# Editing a minibinder against a bacterial DUF4326 protein

The surface that the binder covered on its target, a bacterial DUF4326 domain-containing protein, was made mostly of loops. They presented two aromatic side chains, a phenylalanine and a tryptophan, among several lysines and arginines. All structures and outcomes described here were predicted by computer, and none was measured in an experiment.

Target sequence: MIKIIKINKYKRLVNEYYIGRNFGNLEGSVLGNKFKINRDGDRKEVIEKYRKWLWKEVKKKEGKVWNELMMLVKEVKAGKDIYLSCWCKPLECHGDVIKSCIEWLIKEGH

Starting binder, 70 residues: MLTKQEALDFVADLIMEYGPVDENMLDAAQDFIDDAFDNGRESVSEEEIIDFLKKEFGEQYPEFFAKVEQ

In silico complex, binder last:
Amino acid sequence: MIKIIKINKYKRLVNEYYIGRNFGNLEGSVLGNKFKINRDGDRKEVIEKYRKWLWKEVKKKEGKVWNELMMLVKEVKAGKDIYLSCWCKPLECHGDVIKSCIEWLIKEGH
Amino acid sequence: MLTKQEALDFVADLIMEYGPVDENMLDAAQDFIDDAFDNGRESVSEEEIIDFLKKEFGEQYPEFFAKVEQ
Repeated sequence: MIKIIKINKYKRLVNEYYIGRNFGNLEGSVLGNKFKINRDGDRKEVIEKYRKWLWKEVKKKEGKVWNELMMLVKEVKAGKDIYLSCWCKPLECHGDVIKSCIEWLIKEGH
Repeated sequence: MLTKQEALDFVADLIMEYGPVDENMLDAAQDFIDDAFDNGRESVSEEEIIDFLKKEFGEQYPEFFAKVEQ
């Protein structure tokens, strides 16, 4: 099971993976959203740009993004619940795209 | 008055408490704080940070700032 949650830096969960950008001591994720609201469009447009970007990275089947996704796929296939944490929930965010991508990869036999 | 790390923690705590927002707010806050300390300041205040963020994001996230300022 994959859940997208709002980060709580004082109470991190087992199998929690931060998917946001660098902030202070919080190291940004390779899955972090490269697209910025306003600069790259509104929230929905930014998420669609992120979806297209992630799909291109997935098609490579190599590199840091692929390796991170495969690690997450492995955890889910092992029956673990994973938590993707970001600052934006309950608002729509790139975490929704990551969840869908992992689910698709599992369905395709990865 | 806040050290650099305390200022970053203050921003994170506000967003955890009163969010949701988008990550642009964190980016902008970090840039503001980094710039202040890179220019030789030894501290920044909570009010100064809130005033900056409200100026930049107040129209986009009015409910957030209403909660922060109550």

The binder's first two helices lay against the target's Phe23 and Trp87, while the loop between them reached the target's Ile37 and the stretch from Cys88 to Leu91. Each trial made one edit to the template, meaning the best design so far, which at first was the starting binder.

## Trial 1: E23Y

Tyrosine replaced Glu23 in the binder's second helix. The glutamate had formed a salt bridge with the target's Arg21, hydrogen-bonded to that residue's backbone, and rested against Arg21 and Trp87. The design ranked far lower. The ring touched the target's Gly20, Arg21, Trp87, Cys88 and His94, but both polar links vanished, as did the bond from binder Asn24 to Arg21. Wider packing apparently could not replace a well-placed carboxylate.

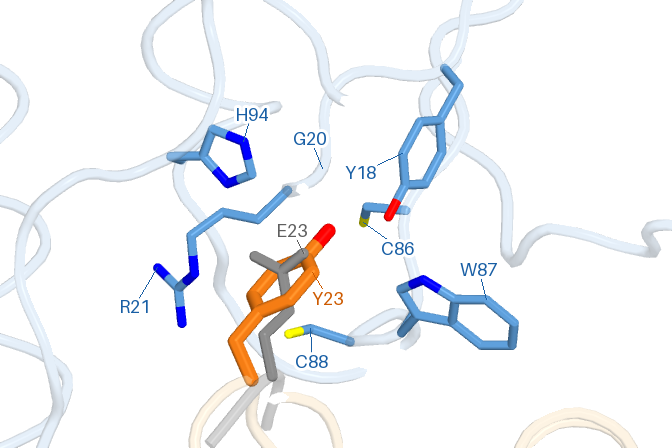
E23Y, with the old side chain in gray, the new one in orange, and target residues including Arg21, Trp87 and His94 in blue. Throughout, dashed lines are the polar contacts of just the one model drawn; the text follows the consensus of the predictions, so the two can differ.

## Trial 2: E23L

The same binder glutamate, partner of the target's Arg21, became leucine. The modelled interaction got much weaker, and the binder could not be placed reliably. Leucine is close to glutamate in size, which suggested that the loss of charge and hydrogen bonding, shared with tyrosine, mattered more than bulk.

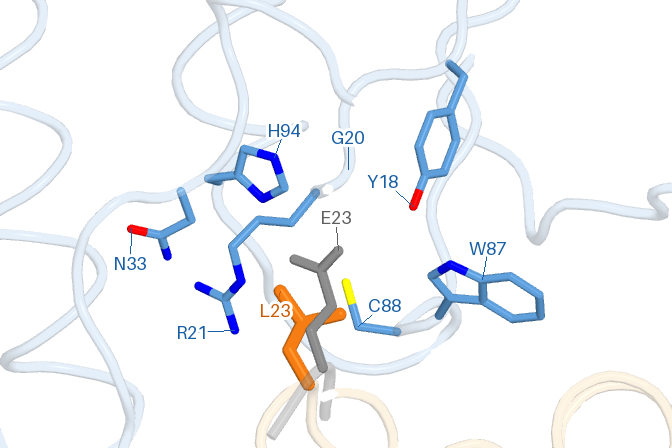
E23L beside the target's Gly20, Arg21 and Trp87.

## Trial 3: N24K

Asn24, in the binder's second helix, hydrogen-bonded to the target's Arg21 and to the backbone of Ile37. With lysine there, the design came out far behind in the prediction. The lysine only grazed the target's Arg21, Ile37 and Asn38, although binder Asp22 gained a salt bridge to target Arg43. A positive charge was probably unwelcome so near the target's Arg21 and Lys36.

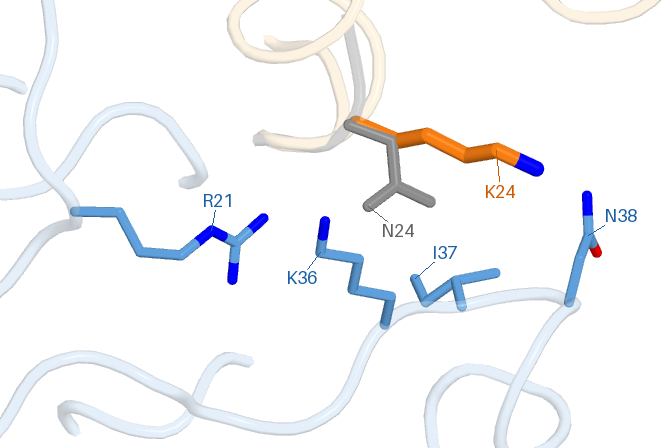
N24K with the target's Arg21, Lys36, Ile37 and Asn38.

## Trial 4: L26P

Proline took the place of Leu26, which reached from the binder's second helix to the target's Phe23 and Trp87. This design ranked lower. Proline still touched both rings, but binder Glu23 lost its salt bridge to Arg21 and its contact with Trp87, and binder Gln5 lost a hydrogen bond to target Asn25. A shorter residue that also strains helices may have shifted how the binder sat.

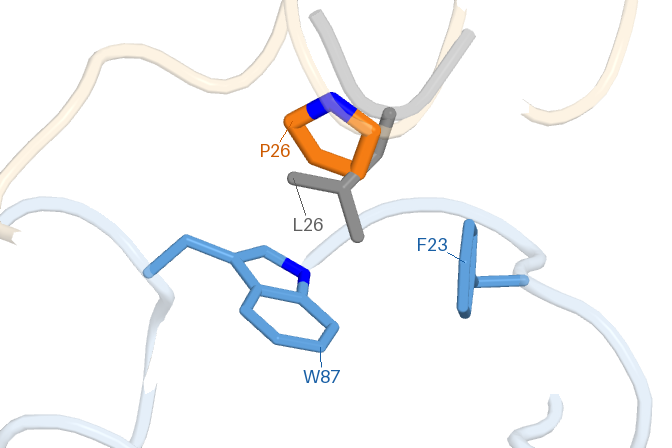
L26P with the target's Phe23 and Trp87.

## Trial 5: L26V

The binder's Leu26, lying against the same two target rings, was next shortened to valine. The modelled interaction became much weaker. Valine kept contact with Phe23 and Trp87, while binder Glu23 came away from Trp87. Valine's shorter reach and modest helix preference may have contributed, but the contacts did not explain why it cost more than proline.

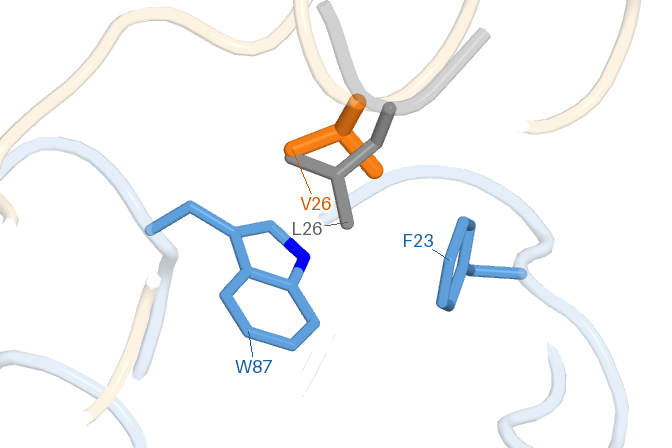
L26V next to Phe23 and Trp87 of the target.

## Trial 6: D22E

Asp22, in the binder's loop, leaned on the target's Ile37 and was lengthened to glutamate. The variant came out behind in the prediction. It kept the Ile37 contact and added a salt bridge to target Arg43, so the contacts offered no clear cause. An exposed ion pair may not have repaid the cost of holding a more flexible side chain still.

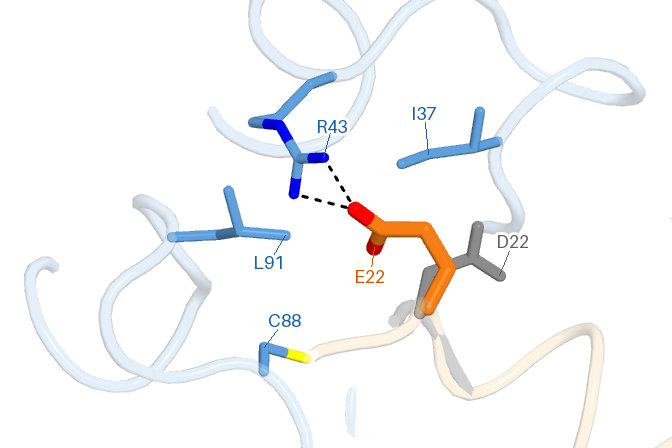
D22E with the target's Ile37, Arg43, Cys88 and Leu91.

## Trial 7: P20G

Glycine replaced Pro20, a binder loop residue that lay against the target's Cys88, Lys89, Pro90 and Leu91. The design ranked higher and became the template. Glycine hardly reached those four residues, so direct contact did not account for the gain. One possibility was that removing proline's backbone restraint let the loop and its flanking helices settle more comfortably.

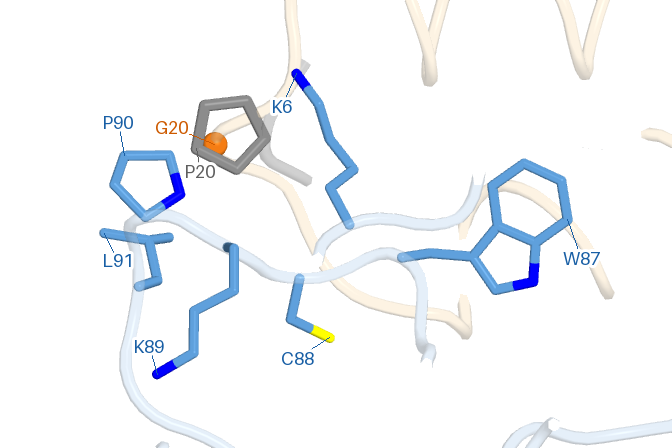
P20G with the target's Lys6 and the stretch from Trp87 to Leu91.

## Trial 8: G19N

On the template carrying P20G, the neighbouring Gly19 became asparagine. The glycine had only brushed the target's Lys6 and Lys89. The modelled interaction got weaker. Asparagine hydrogen-bonded to Lys6 and touched target Pro90, and binder Ile15 gained a backbone hydrogen bond to Lys6. These additions may have been outweighed by the loss of a loop shape that glycine adopts more easily.

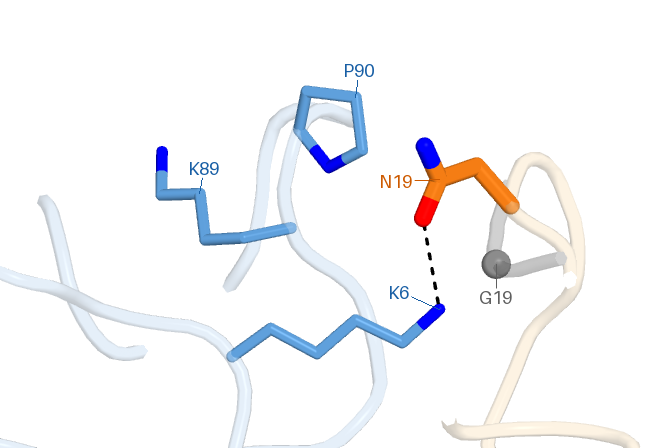
G19N near the target's Lys6, Lys89 and Pro90.

## Trial 9: N24V

Valine replaced the binder's Asn24, the hydrogen-bond partner of the target's Arg21 and Ile37 backbone. The design came out ahead in the prediction, and N24V joined P20G in the template. Valine made only glancing contact with the target's Arg21, Ile37 and Asn38, while binder Asp22 gained a salt bridge to target Arg43. That bridge had also appeared with lysine, so it could not be the whole explanation. Valine perhaps allowed it without bringing a positive charge into a basic patch.

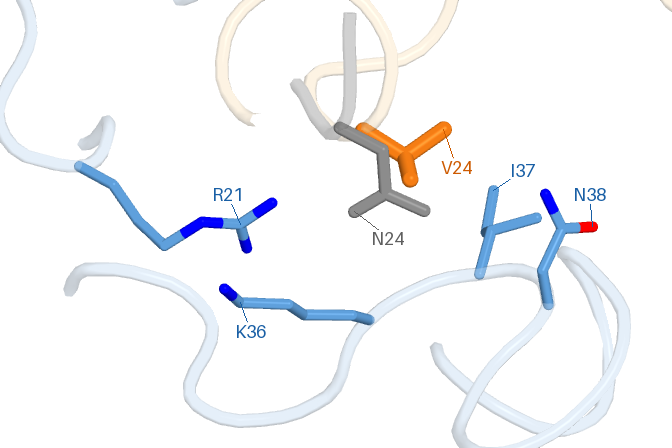
N24V beside the target's Arg21, Lys36, Ile37 and Asn38.

## Trial 10: V11W

Val11, in the binder's first helix, sat against the target's Phe23 and was enlarged to tryptophan. The result ranked far below the template. Tryptophan found no consistent contact with the target. Its large indole probably did not fit the space that valine had filled, so adding hydrophobic surface ended up removing a hydrophobic contact.

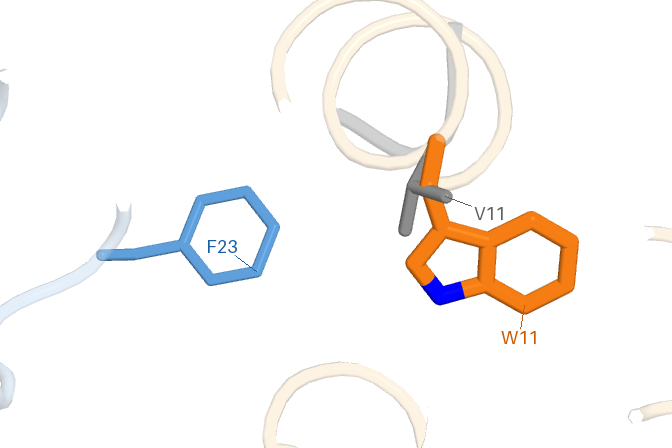
V11W with the target's Phe23.

## Trial 11: L26A

The binder's Leu26, which spanned the target's Phe23 and Trp87, was cut back to alanine. The modelled interaction weakened sharply, and no dependable bound arrangement emerged. A lone methyl group was presumably too small to cover both rings. Since alanine suits helices well, the result pointed to lost packing more than to backbone strain.

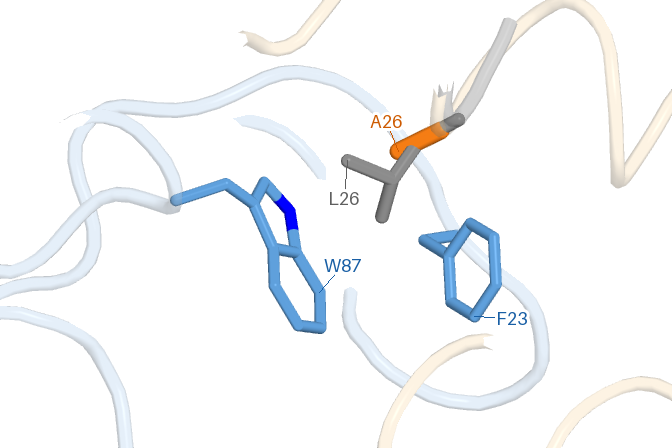
L26A alongside the target's Phe23 and Trp87.

## Trial 12: D9K

Asp9, in the binder's first helix, formed a salt bridge with the target's Lys9. Changing it to lysine put the design far behind in the prediction. The binder's position on the target became uncertain. The likely cause was that an attractive pair had been turned into two neighbouring positive charges.

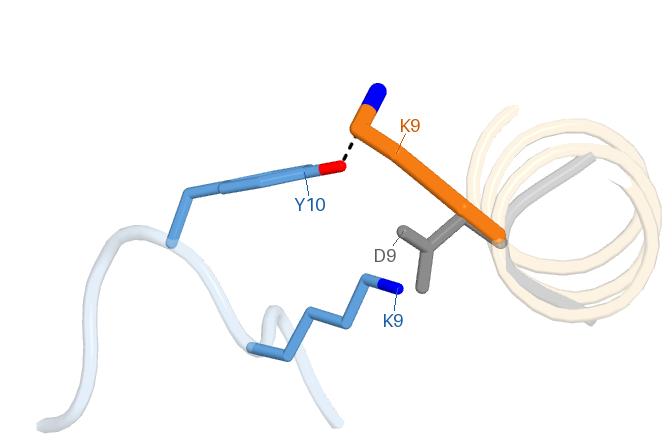
The binder edit D9K with the target's Lys9 and Tyr10.

## Trial 13: L26P

Proline again replaced the binder's Leu26 against the target's Phe23 and Trp87, now in the template carrying P20G and N24V. The design ranked lower. Both rings remained in contact, but binder Met16 parted from Trp87 and binder Asp27 lost its salt bridge to target Lys36. The losses differed from those in trial 4, yet both sets suggested a disturbance spreading beyond the edited position.

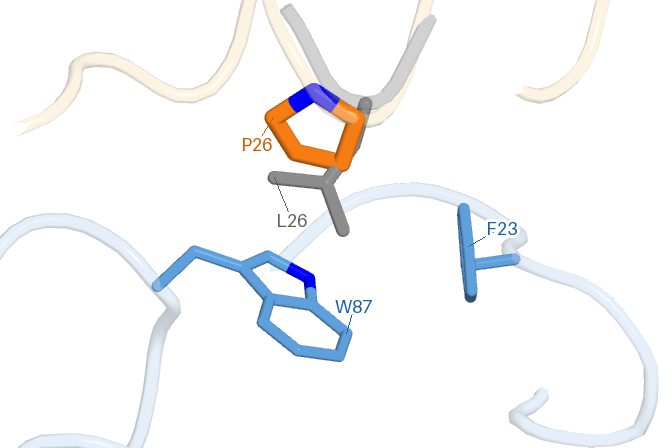
L26P shown with target residues Phe23 and Trp87.

## Trial 14: L8S

Serine replaced Leu8, which extended from the binder's first helix onto the target's Phe23. The modelled interaction got far weaker, and the prediction gave no trustworthy placement. Small and polar, serine probably left part of the aromatic ring without the nonpolar cover that leucine had supplied.

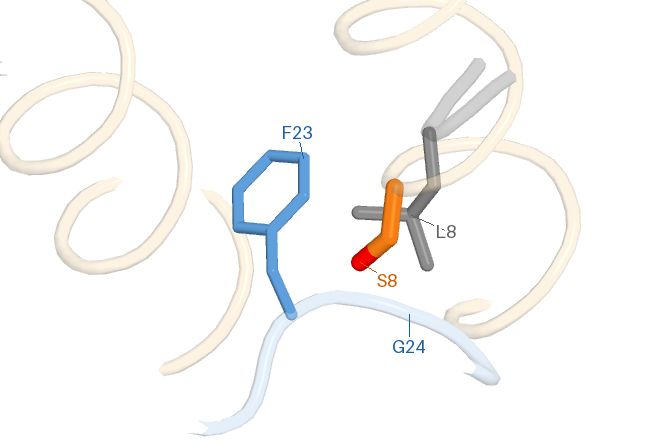
L8S near the target's Phe23 and Gly24.

## Trial 15: E17Q

Glu17, in the binder's first helix, scarcely reached the target's Lys6 and was changed to glutamine. The two designs ranked about level, and the template kept its glutamate. Glutamine stayed just as loosely in touch with Lys6. Charge seemed to matter little at this fringe position, where there was no salt bridge to the target to lose.

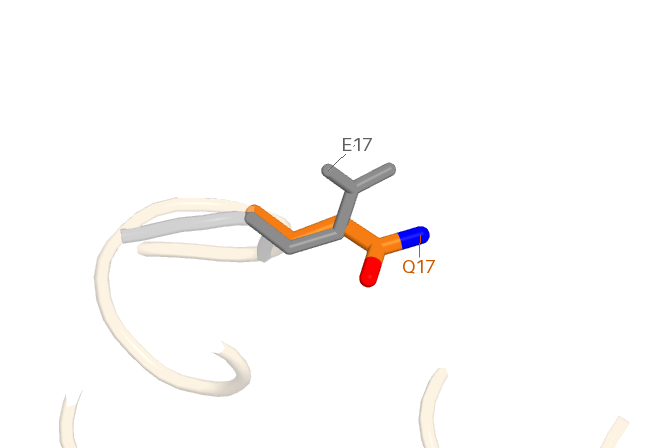
E17Q, with no target residue close enough to be drawn.

## Trial 16: L8Q

The binder's Leu8, in contact with the target's Phe23, became glutamine. This variant came out far behind in the prediction. Glutamine touched the target's Phe23 and Gly24, but hydrogen bonds were lost from binder Gln30 to the target's Asn22 backbone and from binder Gln60 to target Asn38. Taken with serine, this suggested that the position needed nonpolar character as well as reach.

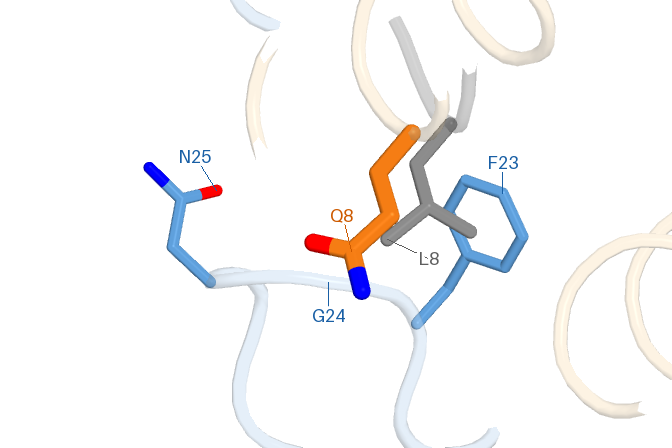
L8Q with the target's Phe23, Gly24 and Asn25.

## Trial 17: I15D

Aspartate replaced Ile15, a residue of the binder's first helix that rested on the target's Trp87. The design ranked much lower. Aspartate paired with target Lys6 instead, and the interface rearranged. Binder Val11 left target Phe23, and binder Met16 lost its links to target Lys6 and Lys9, while binder Val21, Asp22 and Glu23 gained contacts with target Lys6, Leu91 and Arg43, respectively. The new links apparently did not make up for lost packing on the aromatic rings.

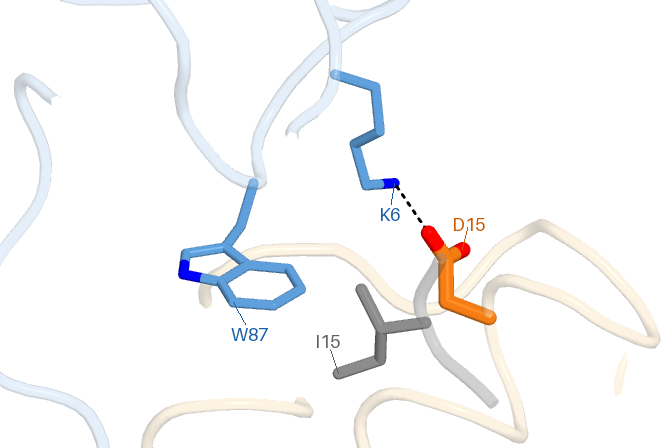
I15D with the target's Lys6 and Trp87.

## Trial 18: L26R

Arginine was substituted for the binder's Leu26, where it met the target's Phe23 and Trp87. The modelled interaction became far weaker, with no reliable docking geometry. Arginine had ample length, but it probably brought a charge into a nonpolar space and close to the target's own Arg21.

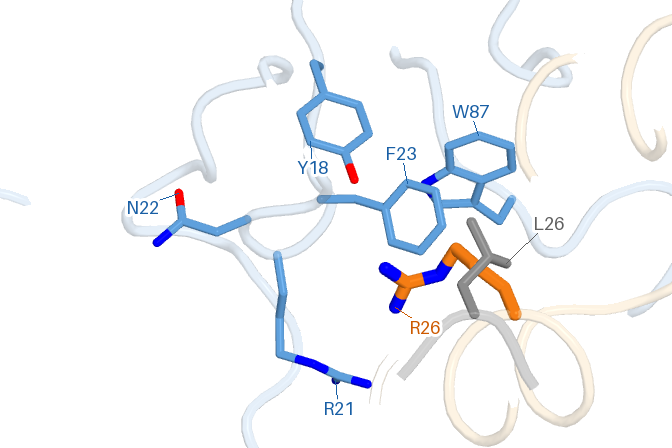
L26R among the target's Tyr18, Arg21, Asn22, Phe23 and Trp87.

## Trial 19: V21A

Val21, in the binder's loop, only skimmed the target's Trp87, Cys88 and Leu91. Trimming it to alanine left the design far behind in the prediction. Alanine skimmed the same residues, but the backbone hydrogen bond to target Lys6 moved from binder Met16 to Ile15, and contact with target Ile37 passed from binder Asp22 to Val24. Binder Asp27 also lost its salt bridge to target Lys36. Valine may have braced the loop and so positioned its neighbours.

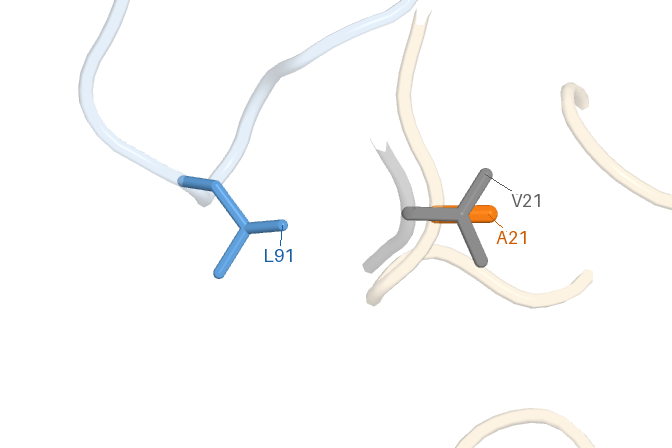
V21A near the target's Leu91.

## The design with P20G and N24V

The best design carried P20G and N24V. It ranked higher than the starting binder, and its interface was predicted with confidence.

Final binder: MLTKQEALDFVADLIMEYGGVDEVMLDAAQDFIDDAFDNGRESVSEEEIIDFLKKEFGEQYPEFFAKVEQ

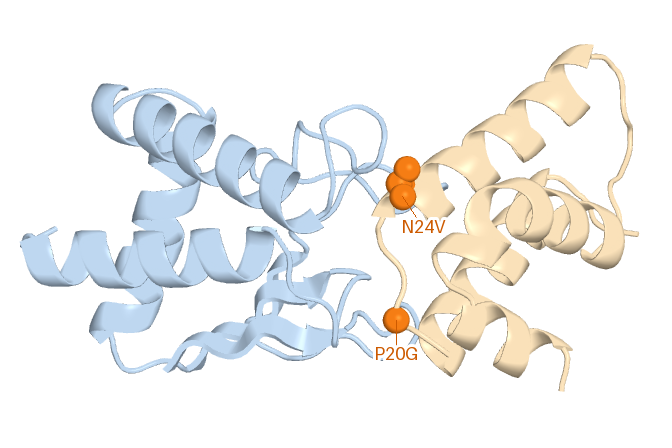
The whole final complex, with the target in pale blue, the binder in pale orange, and the P20G and N24V positions as orange spheres.

## What the target wanted from a binder

The predictions favored well-fitted aliphatic side chains over the target's two rings: binder Leu8 and Val11 on Phe23, Ile15 on Trp87, and Leu26 on both. Binder Ala12 and Met16 also lay on Trp87 but were never edited. Polar or charged replacements at positions 8, 15 and 26 were disfavored, as were tryptophan at 11 and shorter residues or proline at 26.

Around this patch, the predictions favored binder acids facing target bases, especially Asp9 opposite Lys9 and Glu23 opposite Arg21. The binder's unedited Asp27 paired with target Arg21 and Lys36, and aspartate was preferred to glutamate at position 22. Lysine at binder positions 9 and 24 was best avoided.

In and beside the binder's loop, the predictions favored glycine at 19 and 20 and valine at 21 and 24, although all four hardly met the target. Their likely role was to let the other residues sit well, and an extra hydrogen bond or salt bridge was no guarantee of a higher rank.